The target is a HEPN domain-containing protein from the Terrabacteria group: MATKSGRTTPCNAIMRSGRQRKAMQFYAAASDITDLATDPGDICDAYVTLLVHAGIAAADVLCCASLGEHAQGDNHVEAVALLGKFDADRAKDLRVLLQVKTKAAYSHQRVSVSERVKVRRACDRLIEAIEELVG

The starting design is a 67-residue minibinder: SMAIRSVEDAVEITKAQIPRLRREIAAVRARGDDGPDSPVHNDLLDKLSKSIKLVPVLKRAVQDLKN

Modelled complex:
């Protein structure tokens, strides 16, 4: 199904708030897990997963706030393109997360320390962007 | 999916830490290193409290990933 350029979902304030809550919940869980990890390797996949999904949800919030729509949930190429219409830097951050999402989906493949740092930084910037919307 | 499984694994790891921390605390107390300013005892209590609080947070994250 080639929906990369075609489909978005209109969003209202209720849908935006729900997506923002999800972003913040994933982000908080990622932070909490690192506070308690005895061995970072034990929780590395979960940490990366939580950050990637926090960032994807945050990107949807940004698109909803700026455009009144966001990409459909499985159309990541469209999500990057849509965000890029008004925020190229955050679209670059989203692309970093999506590249790592594919790697983290494979069983037992490890995300490198460098990739983990890049994921954290990209996610941090997306979260900061949605927190500024309220402000 | 692999994403959901990874966070489910984190739930089980965190849950398994709780009885381990309780045993470590019991051992610290048995050797008398549990005074009010004991850094080892206080650190273990902090980790136990945080682990207990983290389990429901991670379980909620699993549910959110499923939706």
């Amino acid at each position: 199904m080639a929906t990369k350029s075609g489909r978005t979902t209109p969003c209202n304030a209720i849908m935006r708030s729900g997506r923002q809550r999800k972003a913040m919940q994933f982000y908080a869980a990622a932070s909490d897990i690192t506070d308690l990890a005895t061995d970072p390797g034990d929780i590395c996949d979960a940490y990366v997963t939580l950050l990637v999904h926090a960032g994807i949800a945050a990107a949807d919030v940004l698109c909803c706030a700026s455009l009144g729509e966001h990409a459909q949930g499985d159309n990541h190429v469209e999500a990057v393109a849509l965000l890029g219409k008004f925020d190229a830097d955050r679209a670059k951050d989203l692309r970093v997360l999506l590249q790592v999402k594919t790697k983290a989906a494979y069983s037992h493949q490890r995300v490198s320390v460098s990739e983990r740092v890049k994921v954290r930084r990209a996610c941090d910037r997306l979260i900061e962007a949605i927190e500024e919307l309220v402000g | 999916s692999m994403a959901i499984r990874s966070v489910e694994d984190a739930v089980e790891i965190t849950k398994a830490q709780i009885p381990r921390l309780r045993r470590e605390i019991a051992a610290v107390r048995a050797r008398g290193d549990d005074g009010p300013d004991s850094p080892v005892h206080n650190d273990l209590l902090d980790k136990l409290s945080k682990s207990i609080k983290l389990v429901p947070v991670l379980k909620r994250a699993v549910q959110d990933l499923k939706n």

The site is mostly helical. Target residues F26, A29, I33, L36, A46 and L50 form a nonpolar surface, accompanied by acidic D32, D42 and D45 and polar T49 and H53. On binder helix 1, S6 hydrogen-bonds to target T49, V7 rests against target A46, T49 and L50, and I13 meets target D42. On helix 2, K50, L54, V57 and L58 cover the target from A29 to L36, while A61, D64 and L65 gather around target F26.

All structures and binding outcomes are computed rather than measured. Each trial is compared with its parent, the best design up to that point, and every substitution is in the binder.

In trial 1, the L58F/L65D variant is predicted to lose affinity. In the parent, L58 contacts target I33 and L65 contacts target F26 and H53. The variant cannot be placed reliably, so its contacts are unknown. A bulky ring at 58 or a carboxylate beside the target's aromatic rings could each disturb nonpolar packing. The starting design remains the parent.

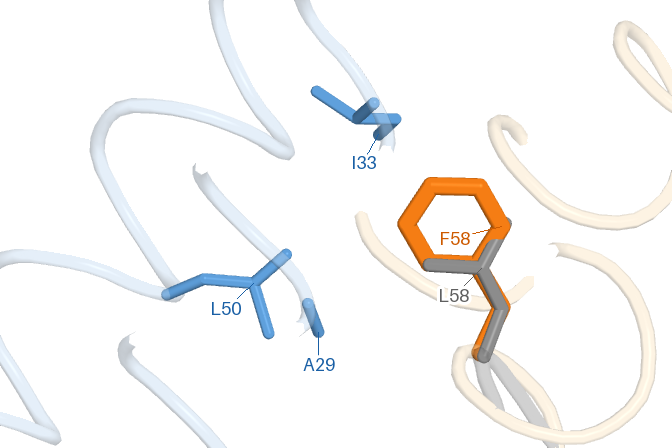
L58F is shown near target A29, I33 and L50, with the variant laid onto the parent's pose, the old side chain in gray, the new one in orange and target residues in blue. The close-ups each come from a single predicted structure, whose polar contacts are dashed; the text goes by what most predictions agree on, which may be fewer bonds.

Trial 2 makes L65V alone, which is expected to come out ahead of the parent. The shorter valine keeps the contact with target H53 but gives up target F26, and binder Q17 gains a hydrogen bond to the backbone of target L36. The benefit may therefore come from a small adjustment in how the whole binder sits. L65V is carried forward.

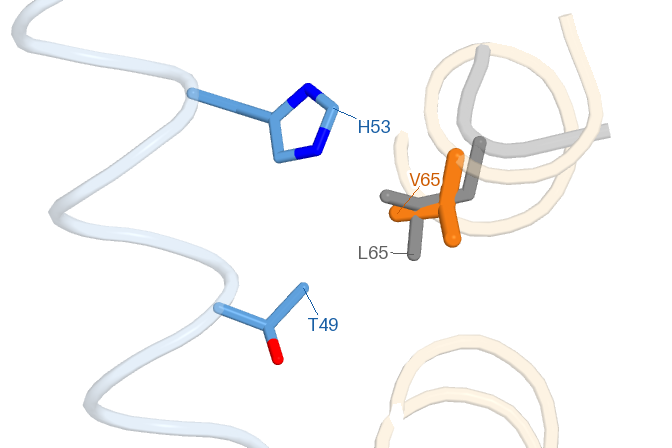
L65V is shown with target T49 and H53, the old binder laid onto the new pose.

In trial 3, the predicted effect of V57L on binding is strongly detrimental. In this parent, V57 on helix 2 lies against target Q25, whereas the leucine variant has no dependable pose. Both residues are nonpolar, so size or shape is the likely problem: there may be too little room for leucine's longer reach.

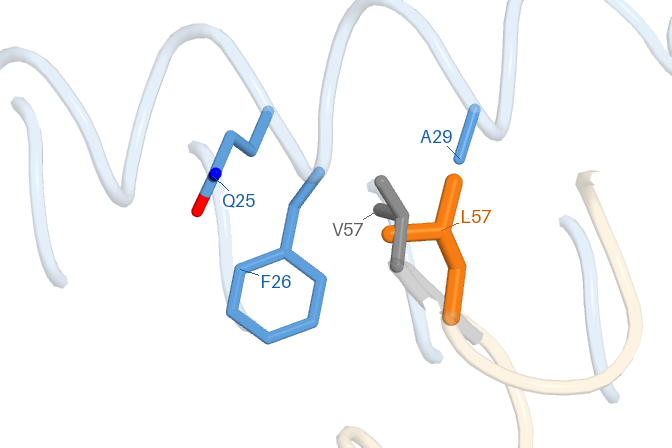
V57L is shown with target Q25, F26 and A29.

Trial 4 combines M2E with V65L, and the variant is modelled as a much worse binder than the parent. Near the start of helix 1, M2 only grazes target D45, A104, S107, H108 and Q109, and glutamate only grazes target A104 and A105. L65 regains target F26. Contacts also change along helix 1, where V7 trades target T49 for L50. Undoing L65V probably accounts for some of the loss, and its size suggests that the glutamate adds a cost.

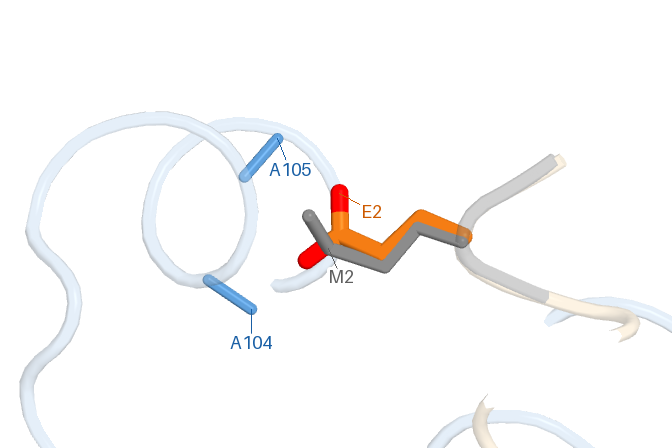
M2E is shown with target A104 and A105, the old binder superimposed on the new pose.

Trial 5 introduces V28A and D64G, and predicted affinity is compromised. Position 28, on helix 1, has no stable target contact with either side chain. D64, near the end of helix 2, forms a salt bridge with target K22 and leans on target F26, while glycine hardly reaches either. The hydrogen bond from binder Q17 also disappears. These losses could explain the result, but so could an effect of V28A on the binder's own fold.

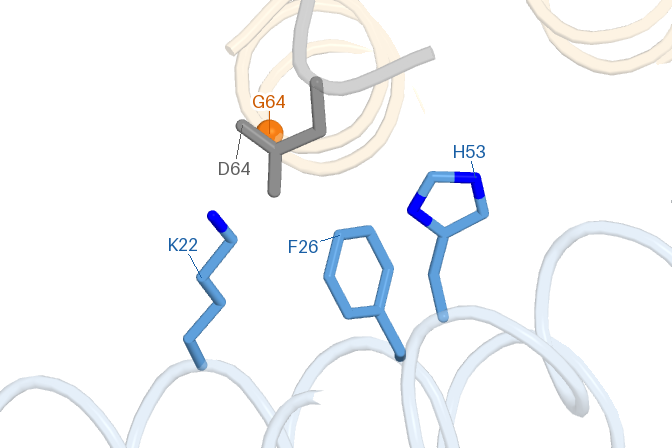
D64G is shown with target K22, F26 and H53.

In trial 6, the D64G/V65L variant is predicted to gain affinity by a large margin. G64 replaces the salt bridge to target K22 with a backbone hydrogen bond, and L65 contacts both target F26 and H53. The pose shifts, bringing binder M2 onto target A105, A3 onto target H53 and V7 onto target L50. Packing is lost between S6 and target A46, V7 and target T49, and I13 and target D42.

Both substitutions are carried forward. Because V65L restores the original leucine, the new parent differs from the start only by D64G. Each substitution has appeared in an unfavorable pair, which suggests that the two positions are coupled. Valine is preferred beside D64, whereas flexible glycine may let the helix end settle so that leucine fits.

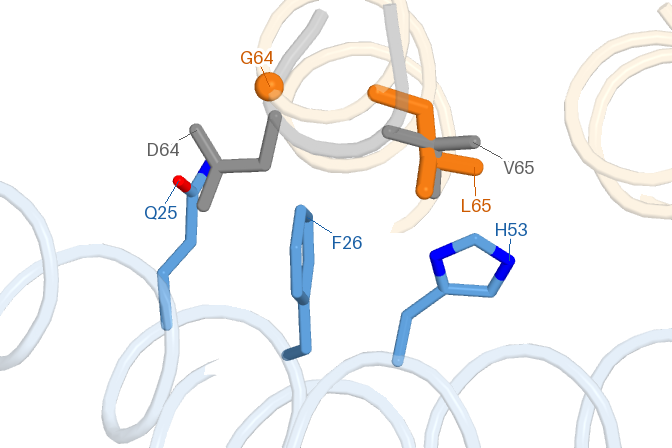
D64G and V65L are shown with target Q25, F26 and H53, the old binder laid onto the new pose.

Trial 7 tests I13F with R60E, a pair expected to come out far behind the parent. The direct contacts persist: residue 13 still meets target I43, and the backbone of residue 60 still hydrogen-bonds to target Q25. Elsewhere, binder D9 comes close to the like-charged target D42, and binder A10, K50 and S51 lose their respective contacts with target I43, L36 and T38. The ring may wedge the binder away, and the charge reversal may be unwelcome at an acidic site, but neither effect is isolated.

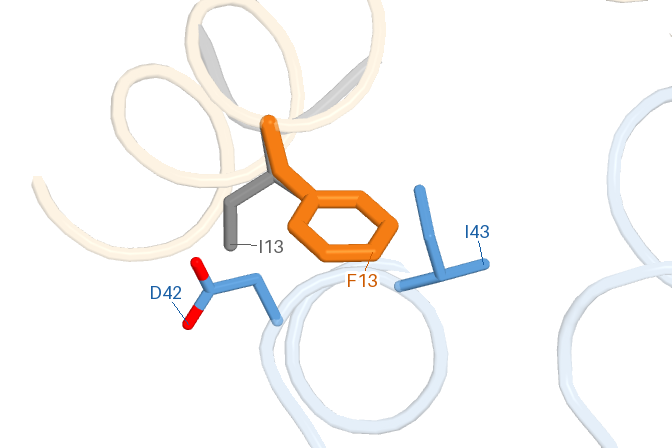
I13F is shown with target D42 and I43.

In trial 8, the computed effect of V7T with L58F is strongly detrimental. The parent sets V7 against target A46 and L50 and L58 against target I33, but no reliable arrangement emerges for the variant. Threonine would put a hydroxyl into a nonpolar contact, and phenylalanine may crowd target I33. Both variants containing L58F lack a reliable pose, which casts suspicion on the ring, although it is never tested alone.

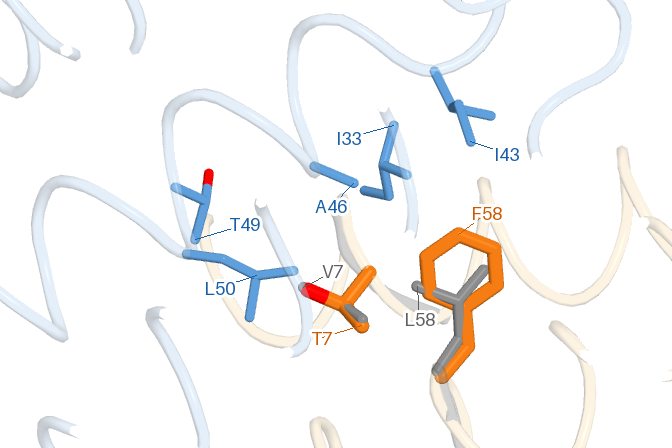
L58F and V7T are shown with target I33, I43, A46, T49 and L50, the variant laid onto the parent's pose.

Trial 9 makes K50E and A61G on helix 2, giving a predicted worse binder than the parent. The variant adopts a different pose. Binder residue 50 leaves target L36 for target H53 and a salt bridge with target K101. Residue 61 moves from light contact with target Q25, F26, A29 and L50 to equally light contact with target D42, I43 and A46. The new salt bridge thus belongs to another binding arrangement and apparently does not compensate for leaving the original one.

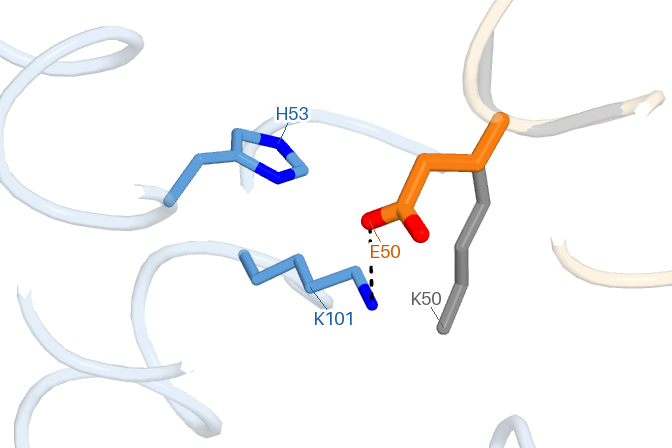
K50E is shown with target H53 and K101, the old binder superimposed on the new pose.

Trial 10 pairs S51E with L54F, and modelled affinity is reduced. E51 keeps serine's hydrogen bond to T38 in the target loop and adds one to its backbone. In the middle of helix 2, F54 retains target D32, I33 and L36 and exchanges target A37 for I43. Binder L58, one turn along, loses target I33. The larger ring may lift this neighbor away, though the added negative charge could also contribute.

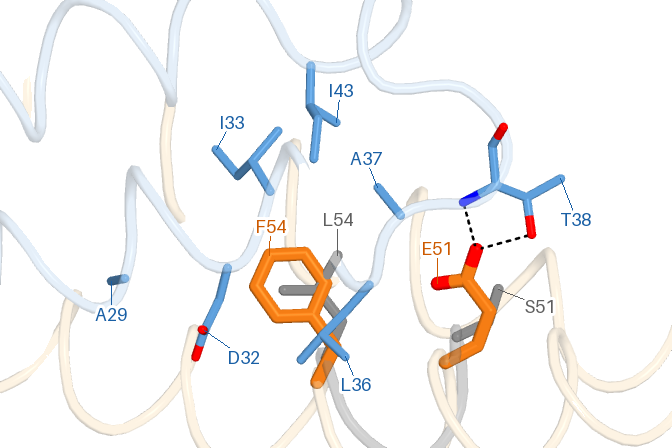
L54F and S51E are shown with target A29, D32, I33, L36, A37, T38 and I43.

In trial 11, the A3I/K47A variant loses predicted affinity. On helix 1, isoleucine extends alanine's contact with target H53 to target T49 and K101, and binder V7 also picks up target T49. On helix 2, shortening K47 nearly removes its contact with target T38. Either that loop contact outweighs the additions or isoleucine fits less comfortably than its wider reach implies.

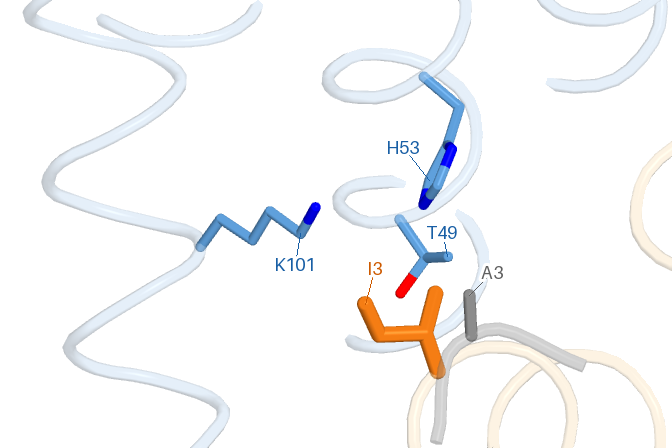
A3I is shown with target T49, H53 and K101.

Trial 12 tests L21T, which is expected to come out about level with the parent. L21, on helix 1, only brushes target T38, and threonine makes no lasting target contact. A smaller, more polar residue is probably tolerated because the position is peripheral. The substitution is not retained.

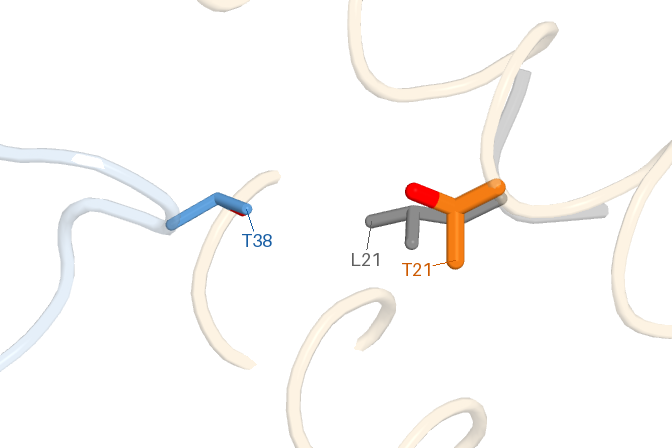
L21T is shown with target T38.

In trial 13, the predicted effect of L65I is strongly detrimental. Isoleucine contacts the same target residues as leucine, F26 and H53. However, binder A3 loses target H53, and binder A10 and I13 both lose target I43, while V7 gains target T49 and A61 gains target F26. Branching next to the backbone is not a sufficient explanation, since valine shares it and is favorable beside D64. More likely, the pose adopted with G64 depends on leucine's particular shape.

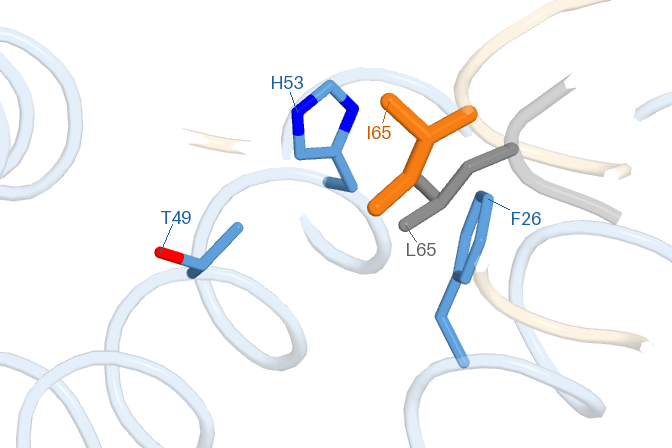
L65I is shown with target F26, T49 and H53.

Trial 14 combines L54Y and L65F, and the variant is computed to be a much worse binder than the parent. L54 normally nestles among target D32, I33, L36 and A37, and L65 spans target F26 and H53. With aromatic rings at both positions, the binder's placement is uncertain. Crowding is plausible but cannot be assigned to either ring.

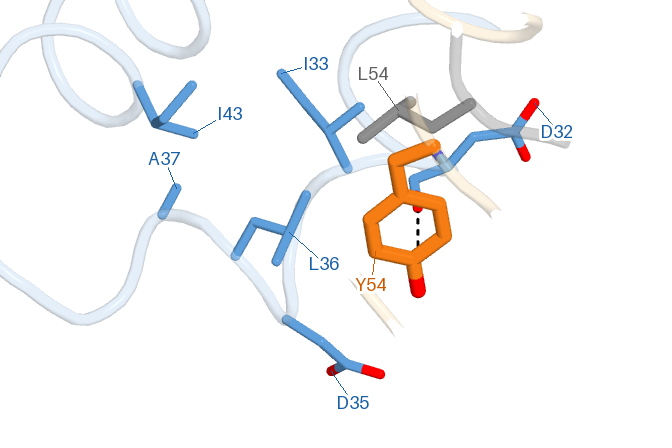
L54Y is shown with target D32, I33, D35, L36, A37 and I43.

Trial 15 introduces V7M and G64F, and predicted affinity is essentially unaltered. Methionine preserves valine's contacts with target A46 and L50. F64 exchanges the backbone hydrogen bond to target K22 for packing against target Q25 and F26, and binder A3 loses target H53. Gains and losses may balance. Glycine is evidently not the only workable residue at 64, at least alongside M7. The parent is kept.

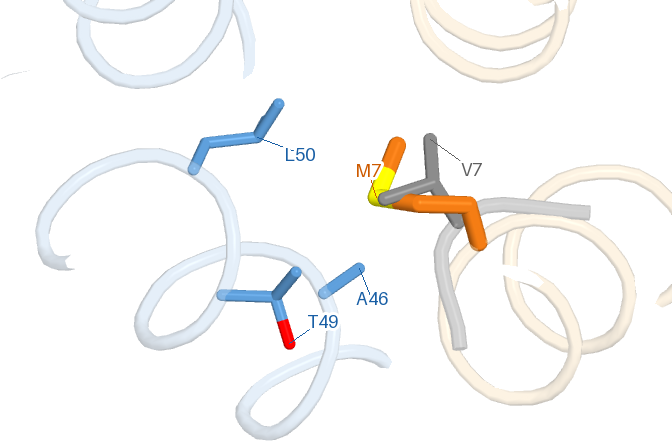
V7M is shown with target A46, T49 and L50.

In trial 16, the S6E/L58M variant is predicted to keep about the same affinity. E6 retains the hydrogen bond to target T49 but loses those to the backbone of target D45 and A46. It instead lies against target D45, bringing like charges together. M58 preserves the contact with target I33, plausibly because its flexible chain adapts to leucine's space. The contacts do not explain why the changes at position 6 bring no net penalty. Neither substitution is carried forward.

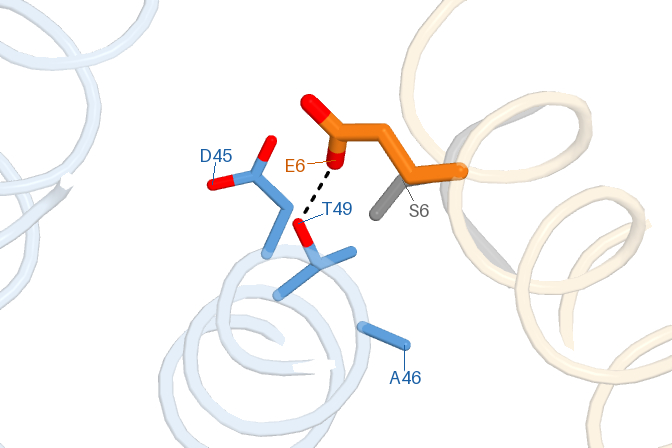
S6E is shown with target D45, A46 and T49.

The best design is that of trial 6, which carries D64G as its only net change, has a confidently modelled interface and is predicted to bind far better than the start: SMAIRSVEDAVEITKAQIPRLRREIAAVRARGDDGPDSPVHNDLLDKLSKSIKLVPVLKRAVQGLKN

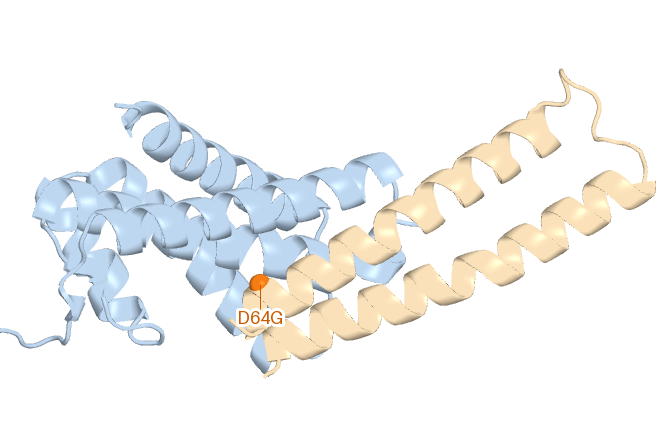
The final complex is shown with the target in pale blue, the binder in pale orange and the D64G position as orange spheres.

The predictions favor a binder that covers this target's nonpolar surface with aliphatic side chains of modest size. On helix 2, this means leucine at 54 against target I33 and L36, valine at 57 against target A29 and D32, leucine or possibly methionine at 58 against target I33, and leucine at 65 across target F26 and H53. Beside L65, glycine at 64 is strongly preferred to aspartate, and the backbones of binder residues 60, 64 and 67 supply hydrogen bonds to target Q25 or K22. On helix 1, the favored design places A3 on target H53, A10 and I13 on target I43, and a nonpolar residue at 7 on target A46 and L50. Binder serines 6 and 51 hydrogen-bond to target T49 and T38, respectively, and lysines 47 and 50 rest on target T38 and L36.

The clearest changes to avoid are leucine at 57 and, beside G64, isoleucine at 65. On the weaker evidence of paired substitutions, the predictions also disfavor aromatic rings at 13, 54, 58 and 65, threonine at 7, and acidic residues at 2, 50, 51, 60 and 65. Additional contacts do not by themselves improve predicted binding, and side chains that keep both helices seated together appear to matter more.